# Mutations in a minibinder against holo-[acyl-carrier-protein] synthase

The target was bacterial holo-[acyl-carrier-protein] synthase.

Target sequence: MIVGVGIDLTSIAHTRRLIERWGERFLQKTFTPAEIARLAGRRRAEEEFAALFAAKEAAMKALGQGLLGGVRFRDIEVKSDARRRPRIQLHGRARELAEQAGVTRIHVSLTHEGDYAGAQVVMEK

Starting binder sequence: MKKSKWTVNGEEAEAFYKKIGEGTYRAIVDSKDPLVLIAILVEDGKVVKTVALALDDDLDADYKVEAEPELDEDNLTADIKLTKL

Co-folded model of the target and the binder:
């Protein structure tokens, strides 16, 4: 049974601007150490960070709670496995809210095209 | 995503914002220092809740954030005051 669905689009150029201007301050407040370590130094890293940001926004929409509900971007971790599709692991307040809603499975799909990265999140119970 | 001019401690900053739910807005305010992420709930034309994160060089730094948002149709602006704690 679907508990929630979220979709988001994030500008790759805007993400690049934030990384160029704010660097580690933006990255460390927004992404987990594992996400940063996986993506740092890669060519087109801004495309991938934009997709992760979109996934975090989409997850907040699927939960129905974001910053106003105490959810932080780092609470939503996007994991990548070369053999598997991306997966979301929830921490902190996001995990608490998902547990309260009875969420047992979270699906995410990522894409990018042109200046936009996109993500869709489906949460099931 | 929309763009408008906000102020942070009396200085103009570009804010990039979007509606993320009923009466709910999320903005990234690209001020000189710090960068601000803010979510705002508006009910009956009035701000009823604000949560903001300031992205400082000191990752442990906390800020008191006071926002005076104004919503004119679909145009969201705000005057933001940040005080480092």
């Amino acid at each position: 049974m679907i508990v929630g669905v979220g979709i988001d689009l994030t500008s790759i150029a805007h993400t690049r601007r934030l990384i160029e201007r704010w660097g580690e301050r933006f990255l460390q407040k927004t992404f987990t150490p594992a996400e940063i370590a996986r993506l740092a130094g890669r060519r087109r890293a801004e495309e991938e960070f934009a997709a992760l940001f979109a996934a975090k926004e989409a997850a907040m929409k699927a939960l129905g709670q974001g910053l106003l509900g105490g959810v932080r971007f780092r609470d939503i971790e996007v994991k990548s496995d070369a053999r598997r599709r991306p997966r979301i692991q929830l921490h902190g307040r996001a995990r608490e809210l998902a547990e309260q809603a009875g969420v047992t499975r979270i699906h995410v799909s990522l894409t990018h095209e042109g200046d936009y990265a996109g993500a869709q999140v489906v949460m099931e119970k | 995503m929309k763009k408008s001019k906000w102020t942070v401690n009396g200085e103009e900053a570009e804010a990039f914002y979007k509606k993320i739910g009923e009466g709910t807005y999320r903005a990234i305010v690209d001020s000189k220092d710090p960068l601000v992420l803010i979510a705002i709930l508006v009910e009956d034309g009035k701000v009823v809740k604000t949560v903001a994160l300031a992205l400082d060089d000191d990752l442990d730094a906390d800020y008191k954030v006071e926002a005076e948002p104004e919503l004119d149709e679909d145009n969201l602006t705000a005057d933001i005051k940040l005080t480092k704690l």

All structures and changes in binding described here were predicted by computation, and none was measured experimentally.

## Trial 1: K18A+K49T

K18A+K49T ranked far lower than the starting design, which was retained. Binder K18, on strand 2, had formed a salt bridge with target D8 and a hydrogen bond to the backbone of target L9. Binder K49, on strand 5, had rested against target L68 and hydrogen-bonded to its backbone. The variant could not be placed reliably. The shorter, uncharged replacements probably could not maintain these links, although their separate costs were unknown.

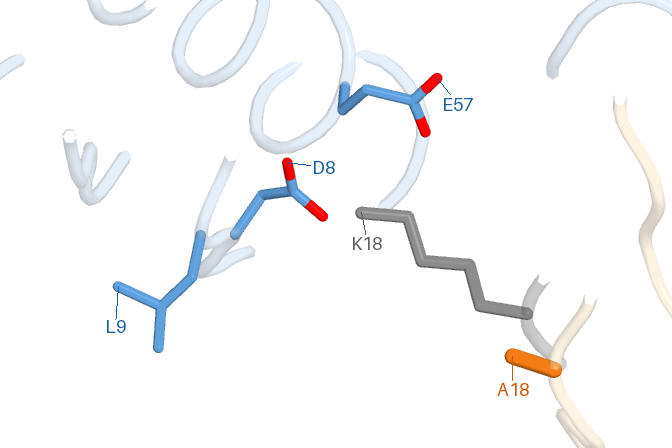
K18A overlaid on the earlier pose, with the old side chain in gray, the new one in orange and target D8, L9 and E57 in blue. Only one of the repeated predictions is pictured each time, with dashes for its possible hydrogen bonds; the discussion ignores those that don't recur across predictions.

## Trial 2: V51G+A54V

V51G+A54V gave a better predicted binder and became the best design so far. On strand 5, binder V51 had leaned on target L67 and L68, which glycine only grazed. Binder position 54 remained marginally in contact with target K29. Elsewhere, binder L53 gained contact with target L67 and F73, and binder L37 replaced binder R26 against target F53. Removing the valine may have let neighboring side chains settle closer, but neither mutation was tested alone.

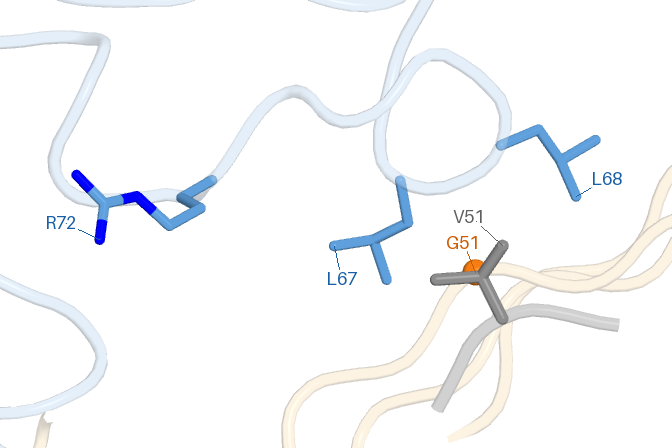
V51G beside target L67, L68 and R72.

## Trial 3: R26Y

With R26Y, the design ranked far below the best design so far. Binder R26, on strand 3, had formed a salt bridge with target E57, and no dependable binding geometry emerged for the variant. Tyrosine removed the charge pairing, and its rigid ring and hydroxyl may have fitted too poorly in this background to compensate.

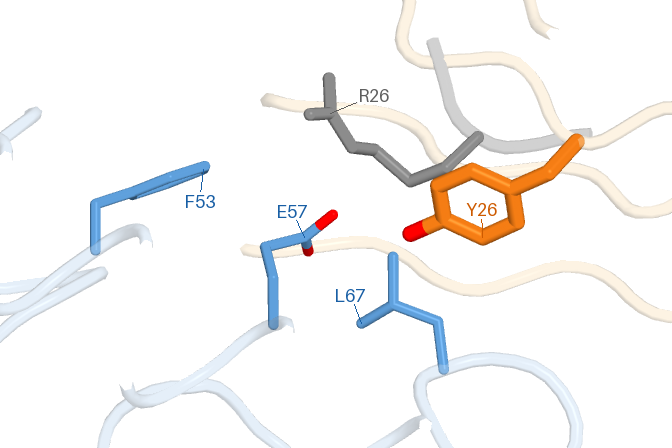
R26Y superimposed on the earlier pose, with target F53, E57 and L67.

## Trial 4: E14R+I20V

E14R+I20V produced a much poorer predicted binder and was discarded. On strand 2, binder E14 had paired with target R17, and binder I20 had lain against target K61. Neither replacement held a consistent contact, and binder L53 lost target L67. Charge repulsion from the new arginine, the shorter reach of valine, or both could have been responsible.

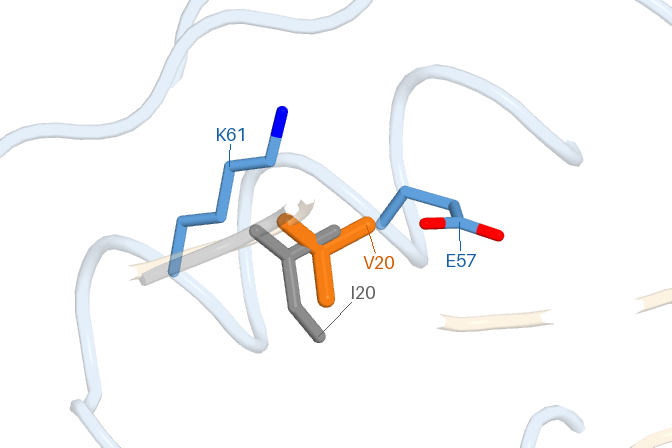
I20V near target E57 and K61.

## Trial 5: I28S+L53K

The ranking fell sharply with I28S+L53K. Binder I28, on strand 3, had contacted target H14 and L18, while binder L53, on strand 5, had covered target L67 and F73. The variant's placement was uncertain. Serine presumably gave up nonpolar packing, and lysine may have been unwelcome near the positively charged target residues K29 and R72.

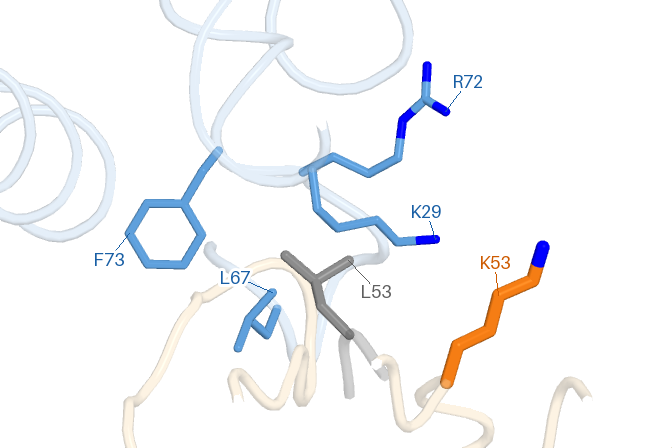
L53K laid over the earlier pose, with target K29, L67, R72 and F73.

## Trial 6: I20E

I20E alone was a far poorer predicted binder than the best design so far. Binder I20 had rested on target K61. Glutamate could in principle pair with that lysine, yet no convincing complex was obtained. The useful interaction may therefore have been nonpolar contact with the hydrocarbon portion of the lysine.

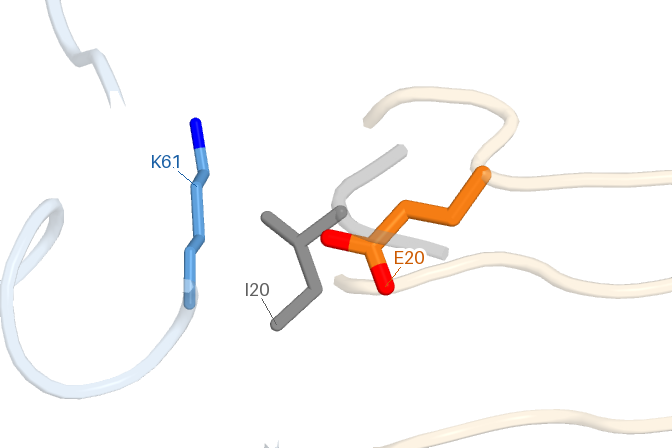
I20E overlaid on the earlier pose beside target K61.

## Trial 7: L35F

L35F ranked lower and was not kept. On binder strand 4, phenylalanine met target L18 and W22 just as leucine had. However, hydrogen bonds from binder D30 to target W22 and from the binder S31 backbone to target R21 disappeared. Binder L37 took over target L67 from binder L53, and binder K18 approached the like-charged target K61. The larger ring appeared to disturb the surrounding fit.

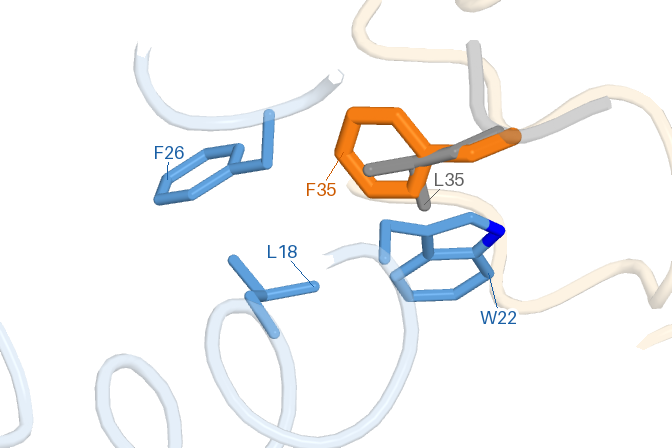
L35F among target L18, W22 and F26.

## Trial 8: T7I+V42A

T7I+V42A ranked far lower than the best design so far. Neither binder T7, on strand 1, nor binder V42, on strand 4, had consistently touched the target, and the variant had no reliable placement. The contacts did not explain this result, though an effect on the binder's own fold was possible.

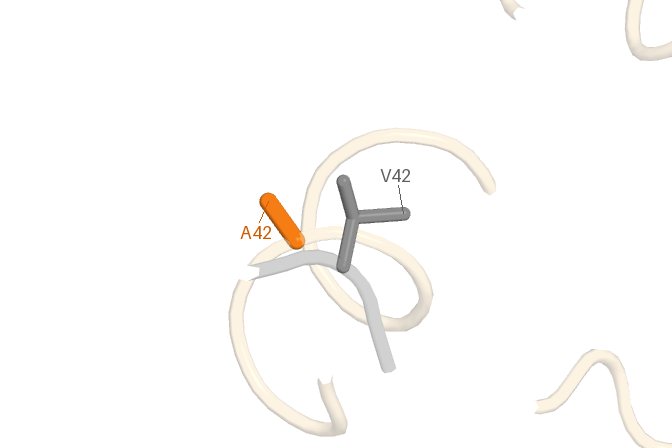
V42A superimposed on the earlier pose, with no target residue near enough to be drawn.

## Trial 9: I40Y+K49F

A much poorer predicted binder resulted from I40Y+K49F. Binder I40, on strand 4, had only brushed target L68, whereas binder K49 had both lain against it and bonded to its backbone. The new complex was too uncertain to interpret. Phenylalanine's side chain cannot donate that hydrogen bond, and two aromatic rings may also have crowded the target loop.

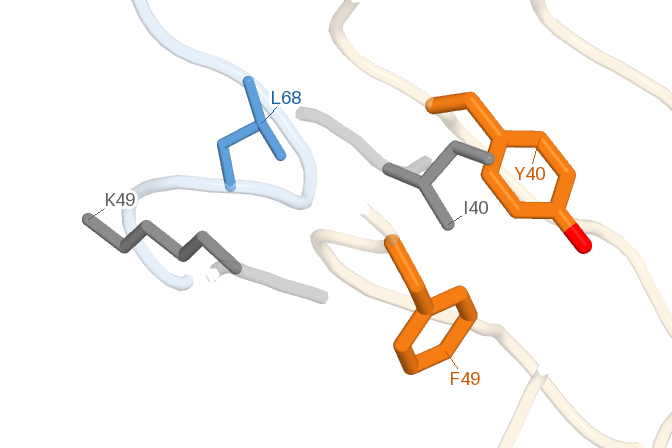
I40Y+K49F next to target L68.

## Trial 10: D30H

D30H dropped the design far down the ranking. Binder D30, on strand 3, had formed salt bridges with target R17 and R21 and a hydrogen bond with target W22. No trustworthy arrangement was predicted for the variant. Histidine, larger and mostly neutral, was probably a poor substitute for a carboxylate beside these arginines.

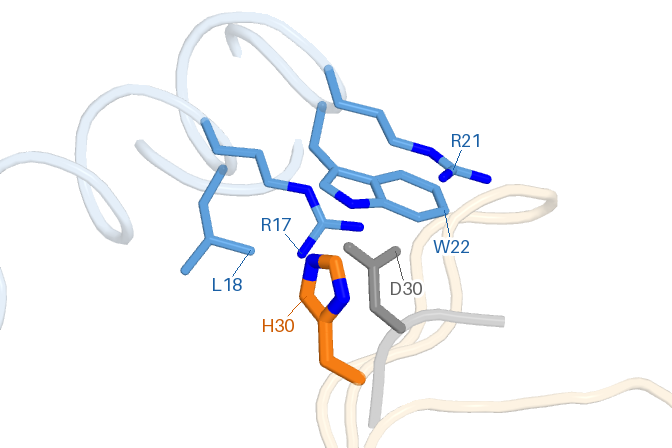
D30H laid over the earlier pose, with target R17, L18, R21 and W22.

## Trial 11: L53E

L53E was a far better predicted binder and joined V51G+A54V in the best design so far. Binder L53 had contacted target L67 and F73. Glutamate still met target L67, reached target K29 and R72, and hydrogen-bonded to the backbone of target F73. Binder K18 also gained a salt bridge with target E57, while binder S31 lost its backbone bond to target R21. An acidic hydrogen-bond acceptor seemed to suit this basic neighborhood, consistent with the low rank of the earlier pair containing L53K.

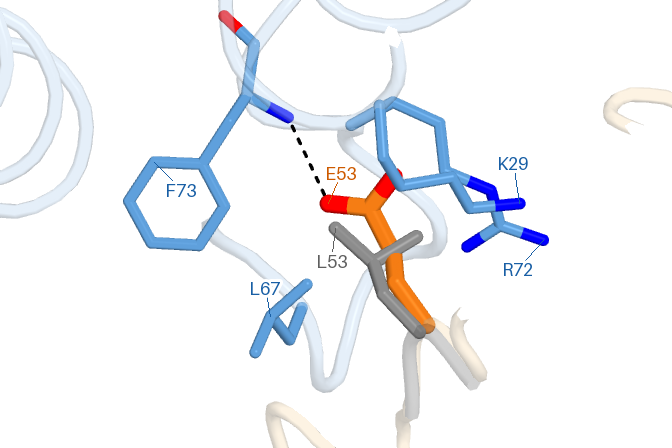
L53E with target K29, L67, R72 and F73.

## Trial 12: M1V+R26P

M1V+R26P ranked far lower and was set aside. Binder M1, in the terminal loop, had touched target H14, and binder R26 had lain against target E57 in a salt bridge. The variant could not be positioned with confidence. Proline lacks a backbone amide hydrogen and may have distorted strand 3 besides removing the charge, although M1V could also have contributed.

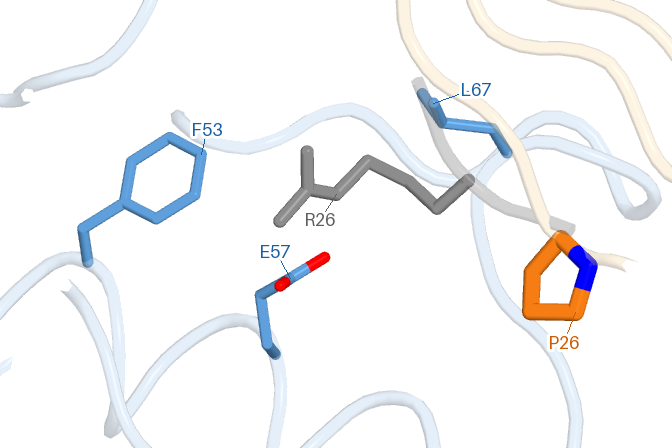
R26P overlaid on the earlier pose, with target F53, E57 and L67.

## Trial 13: R26F+P34Y

R26F+P34Y ranked higher, and both mutations were carried forward. Binder F26 exchanged the arginine's salt bridge for packing against target F53, E57, L67 and F73. Binder loop position 34 only skimmed target W22 before and after. Binder L59 gained target R25, while binder M1, K18 and I20 lost their respective links to target H14, L9 and K61. Binder K18 also moved near the positive charge of target K61.

Filling a largely hydrophobic patch was a plausible explanation, but R26F was not isolated. The contrast with R26Y could have reflected the cost of burying a hydroxyl, or the presence here of L53E and P34Y.

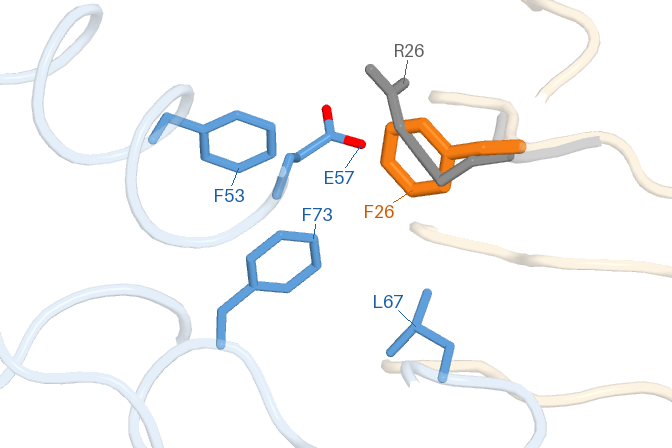
R26F among target F53, E57, L67 and F73.

## Trial 14: D33H+A39Q

D33H+A39Q left the ranking essentially unchanged and was not adopted. Binder loop position 33 stayed at the fringe of target W22. On strand 4, binder Q39 preserved alanine's contacts with target L67 and L68, hydrogen-bonded to their backbones and reached target G66. These additions brought no evident net benefit, perhaps because removing water from the amide offset them.

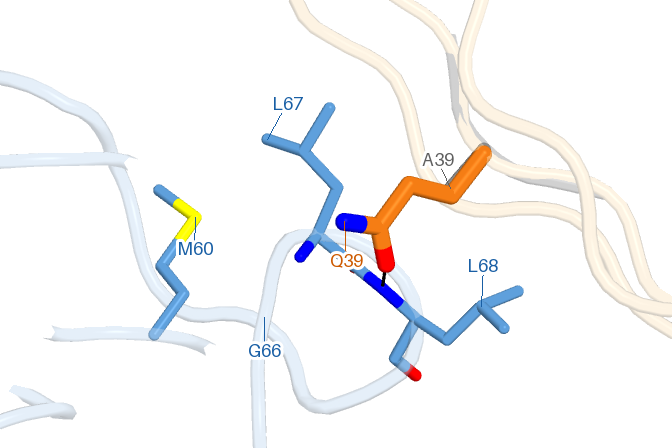
A39Q with target M60, G66, L67 and L68.

## Trial 15: D57E

D57E ranked about level with the best design so far, which stayed in place. Binder D57, in a loop, had formed a salt bridge with target R25. The longer glutamate made only slight contact, but the backbone of binder D56 gained a hydrogen bond to the same arginine. One interaction may have compensated for the other.

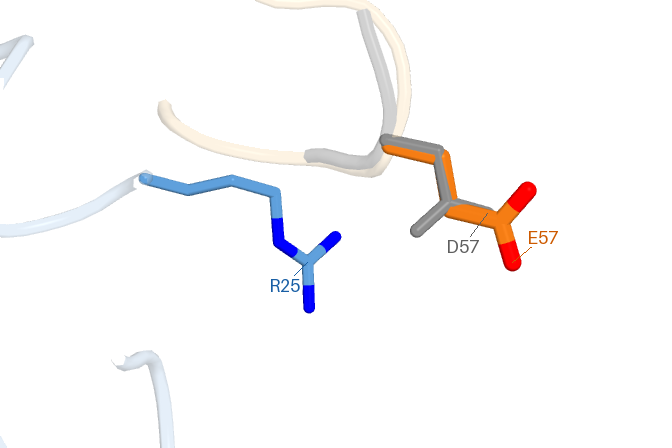
D57E beside target R25.

## Trial 16: I28A+I40Q

I28A+I40Q yielded a poorer predicted binder and was dropped. Binder I28 had nestled against target H14, L18 and F53, whereas alanine scarcely reached target H14. Binder position 40 remained peripheral to target L68. Binder F16 gained target R17, and binder K18 recovered its bond to the target L9 backbone and moved away from target K61. The lost isoleucine packing probably outweighed these gains, though I40Q could not be excluded as a cause.

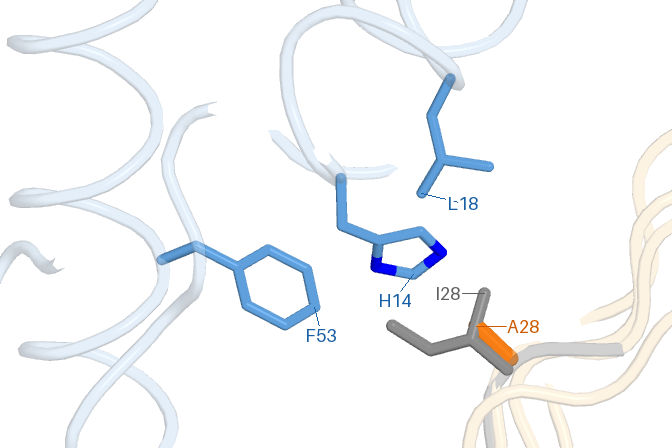
I28A with target H14, L18 and F53.

## Trial 17: L37K+E53M

L37K+E53M ranked lower than the best design so far. On strand 4, binder K37 kept leucine's contact with target F73 and added target F53. Binder M53 lay against target K29 and F73, without glutamate's backbone hydrogen bond or its contacts with target L67 and R72. Binder F26 and I28 both lost target F53, and the latter also lost target L18, while the binder L59 backbone bonded to target K29. Either a charge intruding among nonpolar residues or the removal of the glutamate could have accounted for the decline.

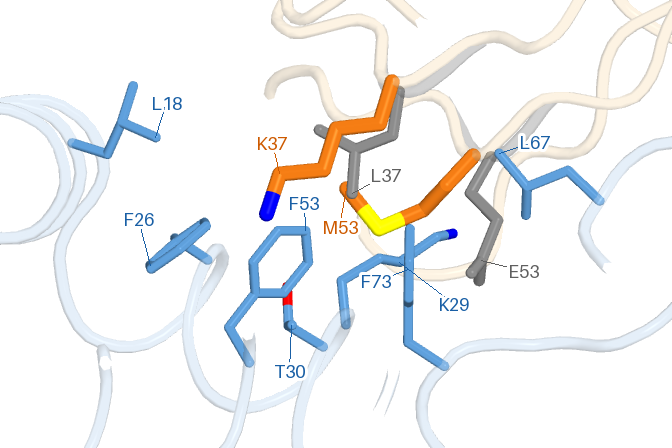
L37K+E53M with target L18, F26, K29, T30, F53, L67 and F73.

## The design carrying R26F+P34Y+V51G+L53E+A54V

The best design overall came from trial 13 and included the mutations retained in trials 2 and 11. It was a far better predicted binder than the starting design, and its interface was modelled with confidence.

Final binder sequence: MKKSKWTVNGEEAEAFYKKIGEGTYFAIVDSKDYLVLIAILVEDGKVVKTGAEVLDDDLDADYKVEAEPELDEDNLTADIKLTKL

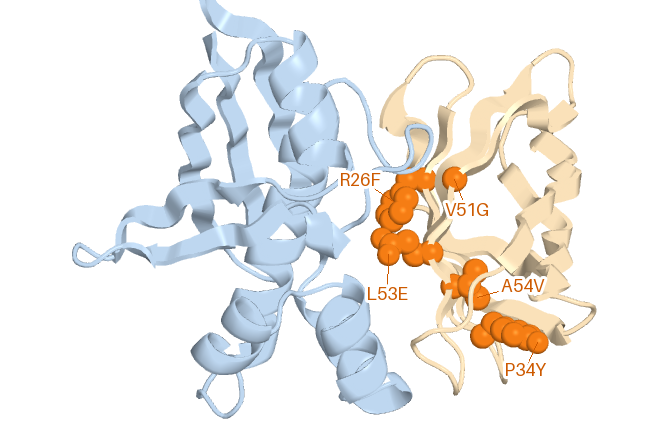
The whole final complex, with the target in pale blue, the binder in pale orange and the side chains that differ from the start as orange spheres.

The predictions favored a nonpolar center on the binder's sheet. Binder F26 and L37 met target F73, with the phenylalanine also reaching target F53 and L67. Binder I28, L35 and L55 together covered target H14, L18, W22 and F26. Size mattered: leucine outranked phenylalanine at binder position 35, and both variants with a smaller residue at position 28 ranked lower. Glycine at position 51 and phenylalanine at position 26 were each favored only as part of a pair.

Around this center, the predictions favored complementary charges and hydrogen bonds to the target backbone. The clearest cases were the acidic binder residues D30, facing target R21 and W22, and E53, beside target R72 and the F73 backbone. Paired mutations also supported keeping binder K18 opposite target D8 and E57, and binder K49 at target L68. Binder positions 33, 39 and 57 tolerated the replacements tried.

In the backgrounds tested, the predictions disfavored glutamate at binder position 20, tyrosine at 26 and histidine at 30. Less directly, they argued against proline at binder position 26, lysine at 37 among nonpolar residues, and positive charge at 14 or 53 opposite basic target residues.